# A nanobody against 4-carboxymuconolactone decarboxylase

The nanobody covers a mostly helical surface near the N-terminus of 4-carboxymuconolactone decarboxylase from Pseudomonadota, where hydrophobic side chains lie among acidic and basic ones. All structures and binding outcomes here are computed predictions, not assay results.

Target sequence: MNSEMFNKGLSKRRKVLGDEYVDKALATADEFGADLQKLITEYAWGEVWNKEALSDKERSMINLGMISALNRPHELELHIKGALNNGLTKEQIKDIFLQVTVYCGAPAGIDSMRIARKVFKELNI

Starting nanobody: EVQLVESGGGLVQAGGSLRLSCVASGIILNSLYMAWYRQPPGNERDWVATIFGSELAYADSVKGRFTVSRDNAKNTLYLQMNSLEPEDTATYYCWDGSNKIWGQGTLVTVSS

Predicted starting complex, target first:
């Protein structure tokens, strides 16, 4: 197998989302989930996140908007943590979800704010 | 009783090589996710290398110098460490992600 893209993706994924999350995601994969974890690691993280036109911080900002608008609360929680790890501030995260409120509807923004407050409480920030 | 036991650590001079072994007992070592971690003195445990199915991955600090492999017939996970540097000094741990078990660790000391 070609492990180069997997390695590149895993390194980026750990940098953005942190070792603890990545270890848990890979450890809970079984034969059913292993192909999905490989695909995510290689193509999302190895290919797209390693493109140079946007920084990791900018990619986190984009992801927060998209995931919030798509109403994916588990992924949103994860990417709020990743955004903080990438240097986004609570104020910036608030502003992103205010933009989601205006362009995607108040329920999306409200739910995203609730999830963000949960994450901030868990991290004691 | 399920155990992972690391061995092969020791004192080695910079530029040298060591091979660490992680032998499993009480289970068959065929987990989808196996990894090596290391804990430098006074520091947190750092990821070193991963086997995930047929995929291999390495931390940037060891890429090109370290190689992880598995011998299912011997129920053993290996870490080949070449071109060792003083910064590689740490206790090395084997981790079986599927069974969520850590080994006890083996100390590697790299002298300059």
């Amino acid at each position: 197998m070609n492990s180069e893209m997997f390695n590149k993706g895993l390194s980026k994924r750990r940098k953005v989302l942190g070792d603890e999350y990545v270890d848990k995601a890979l450890a809970t994969a079984d034969e059913f989930g292993a192909d999905l974890q490989k695909l995510i690691t290689e193509y999302a993280w190895g290919e797209v996140w390693n493109k140079e036109a946007l920084s990791d911080k900018e990619r986190s900002m984009i992801n927060l908007g998209m995931i919030s608008a798509l109403n994916r609360p588990h992924e949103l929680e994860l990417h709020i943590k990743g955004a903080l790890n990438n240097g986004l501030t609570k104020e910036q995260i608030k502003d992103i979800f205010l933009q989601v409120t205006v362009y995607c509807g108040a329920p999306a923004g409200i739910d995203s704010m609730r999830i963000a407050r949960k994450v901030f409480k868990e991290l004691n920030i | 009783e399920v155990q992972l036991v690391e061995s092969g650590g020791g004192l080695v001079q910079a530029g040298g090589s060591l091979r660490l072994s992680c032998v499993a007992s009480g289970i068959i070592l065929n987990s989808l996710y196996m990894a090596w971690y290391r804990q430098p003195p006074g520091n947190e445990r750092d990821w070193v290398a991963t086997i995930f199915g047929s995929e291999l991955a390495y931390a940037d600090s060891v890429k090109g110098r370290f190689t992880v492999s598995r011998d299912n017939a011997k129920n053993t996970l290996y870490l080949q460490m070449n071109s060792l540097e003083p910064e590689d000094t740490a206790t090395y741990y084997c981790w079986d992600g599927s069974n969520k078990i850590w080994g006890q660790g083996t100390l590697v000391t790299v002298s300059s």

Numbering runs sequentially along each chain, without an antibody scheme. At the start, the binder's CDR2 loop lies against target Phe6, Asn7, Leu10 and Lys38, while CDR1 meets the stretch from Asp23 to Ala34. Framework residues and CDR3 add contacts around target Arg14 and Asp23. Each round mutates the best design so far, called the reference, and is judged against it.

## Round 1: position 55

Mutating binder Glu55 to Phe brings a large predicted loss. The CDR2 glutamate rests on target Phe6 and forms a salt bridge with Lys38, although it also lies near the like-charged Glu42. Phenylalanine removes the charge and adds bulk, either of which could matter. The variant has no reliable pose, so its contacts cannot be read.

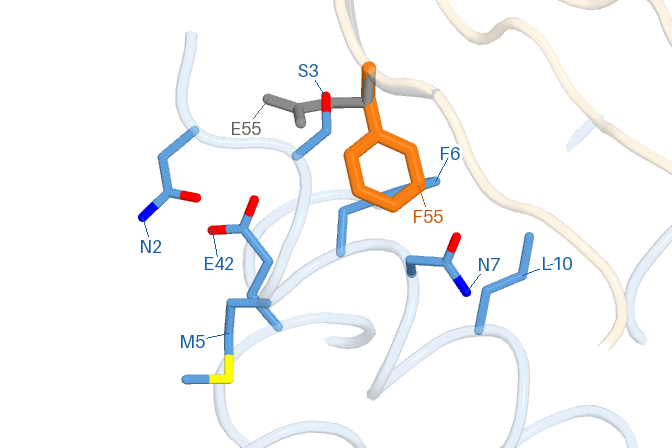
Glu55 to Phe, overlaid on the reference pose near target Phe6 and Glu42, with the old side chain gray, the new one orange and target residues blue. Throughout, dashed lines are the polar contacts of just the one model drawn; the description keeps to bonds found in a majority of the models.

## Round 2: positions 33, 56 and 57

Tyr33 to Arg, Leu56 to Thr and Ala57 to His together give a large predicted loss. In the reference, binder Tyr33 in CDR1 hydrogen-bonds to target Arg14 and Asp23 and lies against Leu26 and Ala27. In CDR2, Ala57 nestles against target Phe6, Asn7 and Leu10, while Leu56 only grazes the surface. Arginine might repel target Arg14 and histidine might crowd its neighbours, but no dependable pose emerges to check either idea.

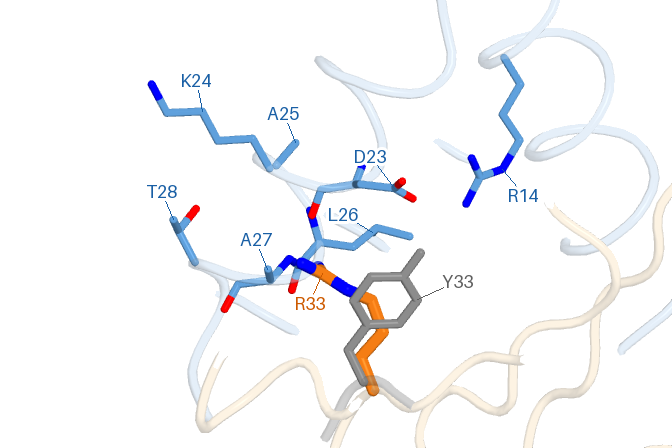
Tyr33 to Arg, overlaid on the reference pose near target Arg14, Asp23 and Leu26.

## Round 3: positions 50, 57 and 100

A large predicted loss follows Thr50 to Ile, Ala57 to Ser and Lys100 to Tyr. Binder Thr50 and Ala57 both touch target Leu10 in the reference, whereas Lys100 in CDR3 scarcely reaches Ala27. Extra bulk or a new hydroxyl beside Leu10 may fit poorly. The variant's placement is uncertain, and no single mutation can be blamed.

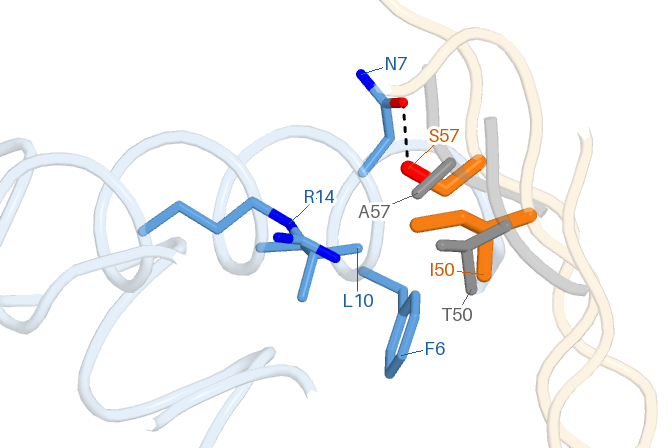
Ala57 to Ser and Thr50 to Ile, with target Phe6, Asn7, Leu10 and Arg14.

## Round 4: positions 55, 56 and 57

Combining Glu55 to Ser, Leu56 to Phe and Ala57 to Ser produces a large predicted loss. Serine at 55 cannot keep the salt bridge to target Lys38, and the other mutations alter the same CDR2 segment along target Phe6 and Asn7. Without a trustworthy pose, their effects cannot be separated.

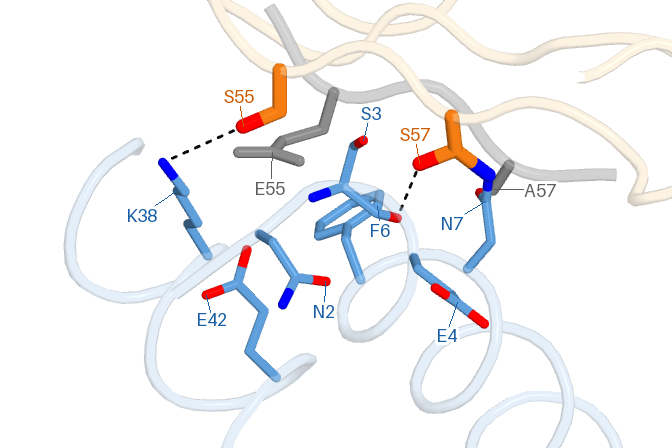
Glu55 to Ser and Ala57 to Ser, with target Phe6, Asn7 and Lys38.

## Round 5: positions 54, 55 and 97

With Ser54 to Arg, Glu55 to Ala and Gly97 to Tyr, the predicted loss is large. Binder Ser54 and Gly97 only brush target Met1 and Ala27, respectively, in the reference. The variant finds no convincing pose. Like rounds 1 and 4, it removes the acid facing target Lys38, which suggests a shared cause without proving one.

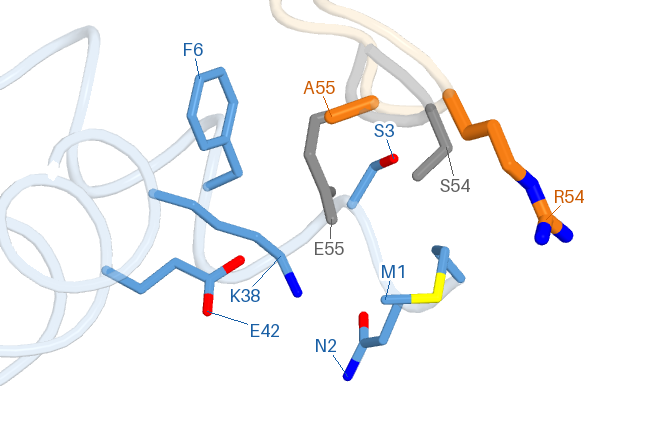
Glu55 to Ala and Ser54 to Arg, overlaid on the reference pose near target Met1, Phe6 and Lys38.

## Round 6: positions 32, 53 and 55

Leu32 to Ile, Gly53 to Arg and Glu55 to Asp yield a predicted gain, and all are carried into the new reference. Where Gly53 has no stable contact, arginine reaches from CDR2 to form salt bridges with target Glu31 and Asp35 and lean on Ala34. The shorter Asp55 keeps its contacts with target Phe6 and Lys38 and adds a hydrogen bond to Ser3, though it remains near Glu42. Binder residue 32 shifts from target Ala29, Asp30 and Ala34 to Asp30 and Glu31. The new charge pairs are an appealing explanation, but this round cannot divide the credit.

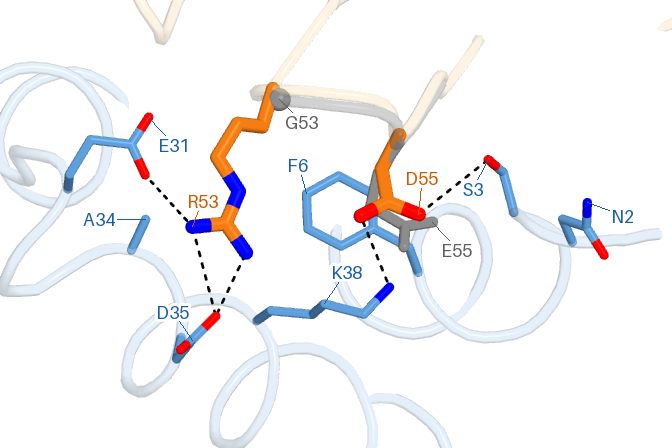
Glu55 to Asp and Gly53 to Arg, with target Ser3, Glu31, Asp35 and Lys38.

## Round 7: positions 32, 33 and 57

Ile32 to Val, Tyr33 to Met and Ala57 to His result in a large predicted loss. Valine shortens the side chain beside target Asp30 and Glu31, methionine removes the ring lying on target Leu26 and Ala27, and histidine enlarges the one beside target Phe6. No reliable pose remains to tell which matters.

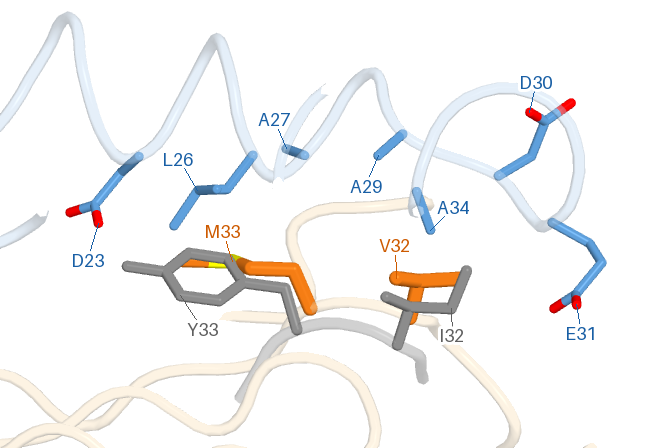
Tyr33 to Met and Ile32 to Val, with target Asp23, Leu26, Asp30 and Glu31.

## Round 8: position 97

Gly97 to Ile alone causes a large predicted loss. This CDR3 glycine makes only glancing contact with target Ala27, yet the variant cannot be placed with confidence. A branched side chain may lack room, or the loop may need a backbone shape that glycine allows.

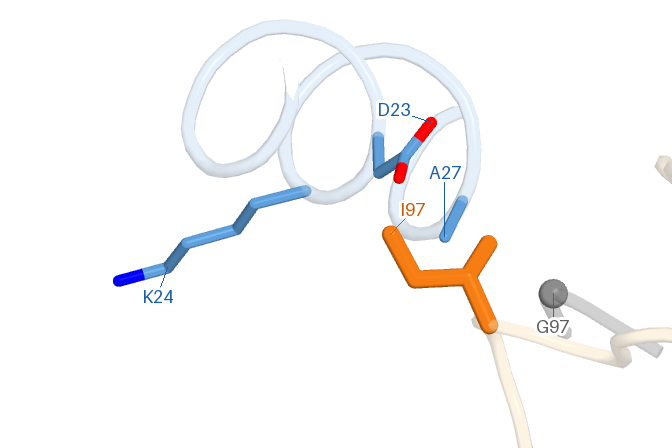
Gly97 to Ile, overlaid on the reference pose near target Asp23, Lys24 and Ala27.

## Round 9: position 32

Returning Ile32 to Leu leaves the prediction essentially unchanged. Both isomers lie against target Asp30 and Glu31, and binder Trp95 picks up contact with target Asp23. The isoleucine therefore seems to have added little in round 6, though it stays in the reference.

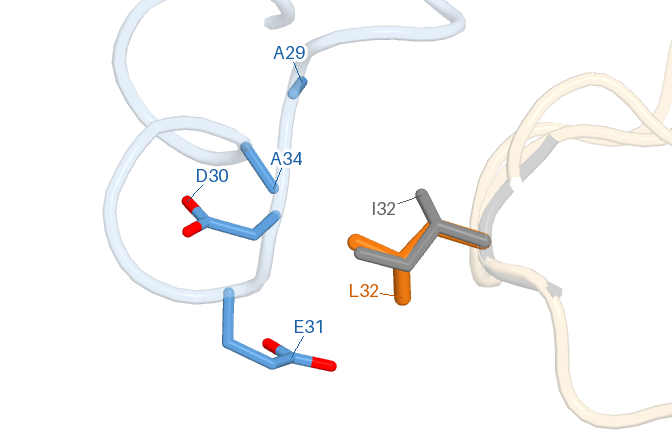
Ile32 to Leu, with target Ala29, Asp30, Glu31 and Ala34.

## Round 10: position 33

Tyr33 to Phe gives neither a predicted gain nor a loss. Removing the hydroxyl ends the hydrogen bonds to target Arg14 and Asp23, but the ring still sits on Asp23, Leu26 and Ala27. The ring appears to do the useful work, perhaps because those polar groups can bond to water instead. The reference keeps tyrosine.

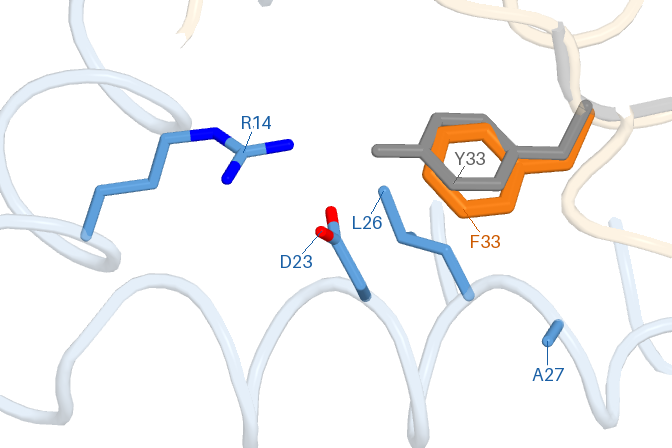
Tyr33 to Phe, with target Arg14, Asp23, Leu26 and Ala27.

## Round 11: position 98

Ser98 to Lys earns a predicted gain and joins the reference. The CDR3 serine skims target Ala27, and the lysine has no lasting contact at all. Elsewhere, binder Tyr37 and Thr50 gain hydrogen bonds to target Arg14, and Trp95 settles against Asp23. The effect looks indirect, possibly a small shift in seating or long-range attraction to the target's acidic residues.

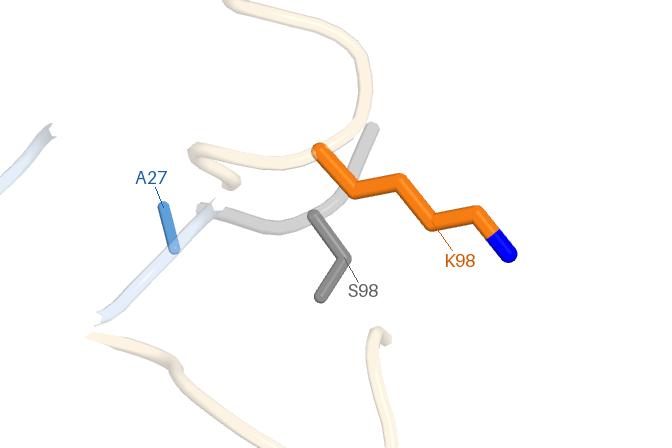
Ser98 to Lys, with target Ala27.

## Round 12: position 55

For Asp55 to Ser, the outcome is a predicted loss. Serine still touches target Phe6 but gives up the salt bridge to Lys38 and the hydrogen bond to Ser3. Binder Thr50 also loses its bond to target Arg14. An acid here seems worth its closeness to target Glu42, consistent with every earlier variant at this position.

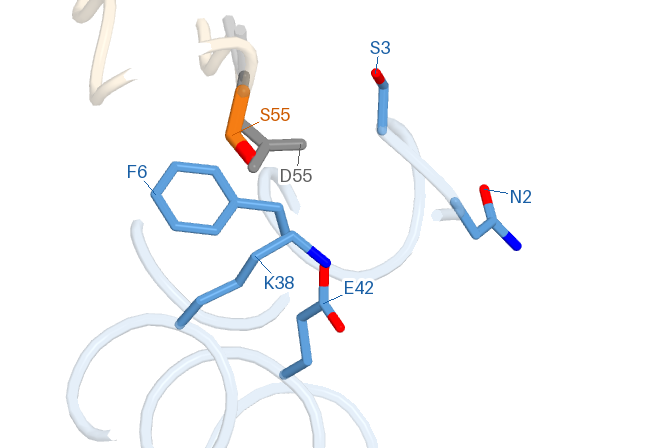
Asp55 to Ser, with target Ser3, Phe6, Lys38 and Glu42.

## Round 13: position 50

Changing Thr50 to Asn leads to a large predicted loss. Asparagine keeps the hydrogen bond to target Arg14 but no longer meets Leu10, and binder Tyr37 loses its own bond to Arg14. Threonine's compact pairing of methyl and hydroxyl probably suits this boundary between hydrophobic and charged surface. Isoleucine in round 3 offers only the hydrophobic half, although it is not tested alone.

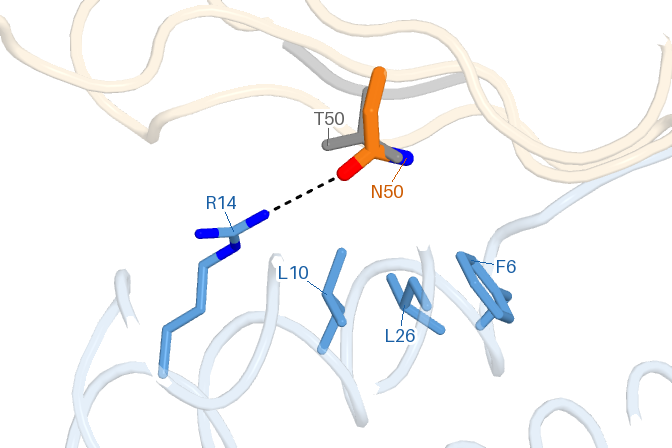
Thr50 to Asn, with target Leu10 and Arg14.

## Round 14: position 52

Phe52 to Met registers a predicted loss. The CDR2 ring spans target Phe6, Leu26, Ala29, Ala34 and Gln37. Methionine misses Ala29 and Gln37, and binder Arg53 slips off target Ala34. A thin, flexible chain apparently fills this hollow less well than a broad ring.

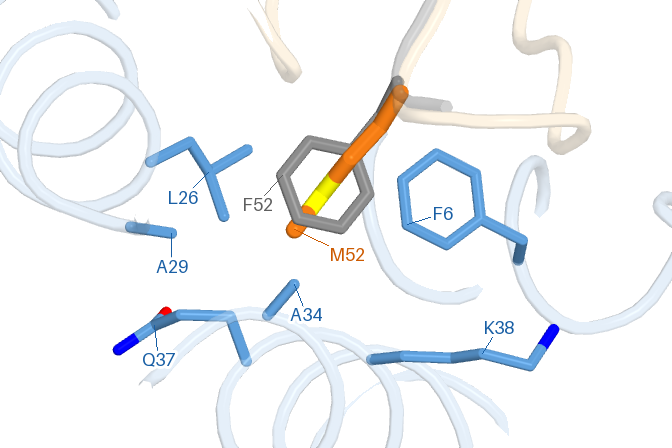
Phe52 to Met, with target Phe6, Leu26, Ala29, Ala34 and Gln37.

## Round 15: position 56

Leu56 to Thr makes no appreciable difference to the prediction and is not kept. Either residue hydrogen-bonds to target Ser3 through the backbone, which plausibly explains why the side chain matters little.

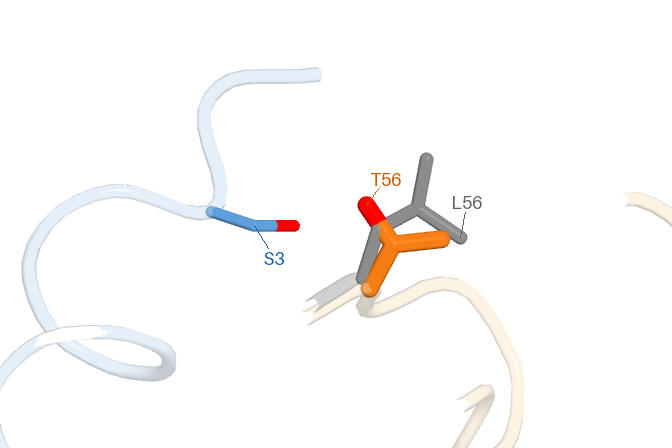
Leu56 to Thr, with target Ser3.

## Round 16: position 53

A large predicted loss comes with Arg53 to Leu. Leucine retains contact with target Ala34 but cannot pair with Glu31 or Asp35. Binder Ile32 and Phe52 gain contacts with target Ala34 and Lys38, respectively, while binder Tyr37, Thr50 and Ala57 give up contacts with target Asp23, Arg14 and Leu10. The arginine's salt bridges thus appear to steady the whole interface, supporting a role in round 6.

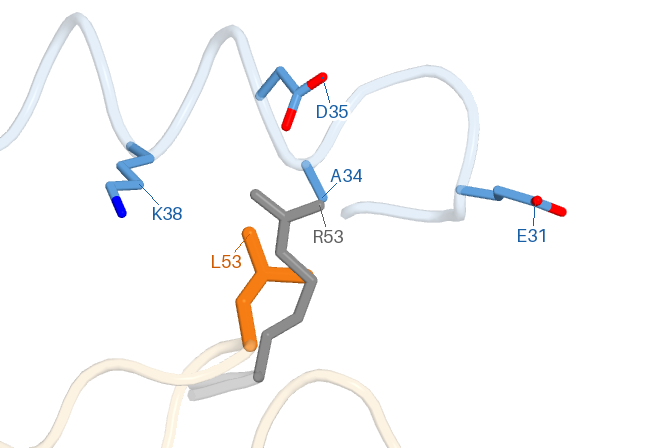
Arg53 to Leu, with target Glu31, Ala34 and Asp35.

## Round 17: positions 28, 29 and 56

Ile28 to Thr, Leu29 to Ser and Leu56 to Thr deliver a predicted gain, and all are kept. Binder Thr56 preserves the backbone bond to target Ser3. Since that mutation is neutral alone, the CDR1 pair probably contributes. Neither position holds a contact before or after, so the interface does not explain the result.

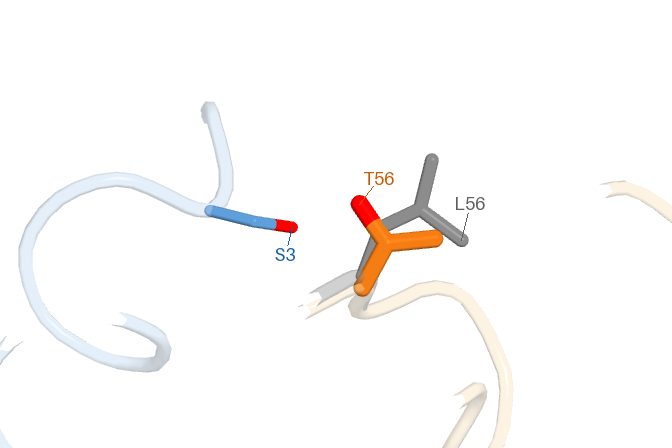
Leu56 to Thr, with target Ser3.

## What the target wants from a binder

The round 17 design is the best overall, with a confidently modelled interface and a large predicted gain over the start. It carries Thr28, Ser29, Ile32, Arg53, Asp55, Thr56 and Lys98.

Final nanobody: EVQLVESGGGLVQAGGSLRLSCVASGITSNSIYMAWYRQPPGNERDWVATIFRSDTAYADSVKGRFTVSRDNAKNTLYLQMNSLEPEDTATYYCWDGKNKIWGQGTLVTVSS

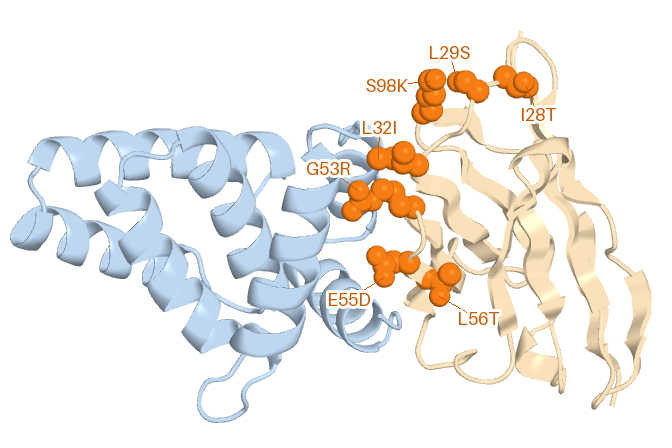
The whole final complex, with the target pale blue, the binder pale orange and side chains that differ from the start as orange spheres.

The predictions favor a CDR2 that matches both charge and shape. They prefer arginine at binder position 53 for target Glu31 and Asp35, an acid at 55 for target Lys38, phenylalanine at 52 for the hollow by target Phe6 and Leu26, and threonine at 50 between target Leu10 and Arg14. In CDR1, either tyrosine or phenylalanine at 33 covers target Leu26 and Ala27. Binder Tyr37, Trp47, Tyr58 and Trp95 complete the interface but remain untested.

Position 32 accepts leucine or isoleucine, and 56 accepts leucine or threonine. Lysine at 98 and the polar pair at 28 and 29 are favored without steady target contact. The predictions argue against neutralizing 53 or 55, replacing the ring at 52, or putting asparagine at 50 or a bulky residue in place of Gly97. Ala57 also seems safest left alone, although its replacements appear only alongside other mutations.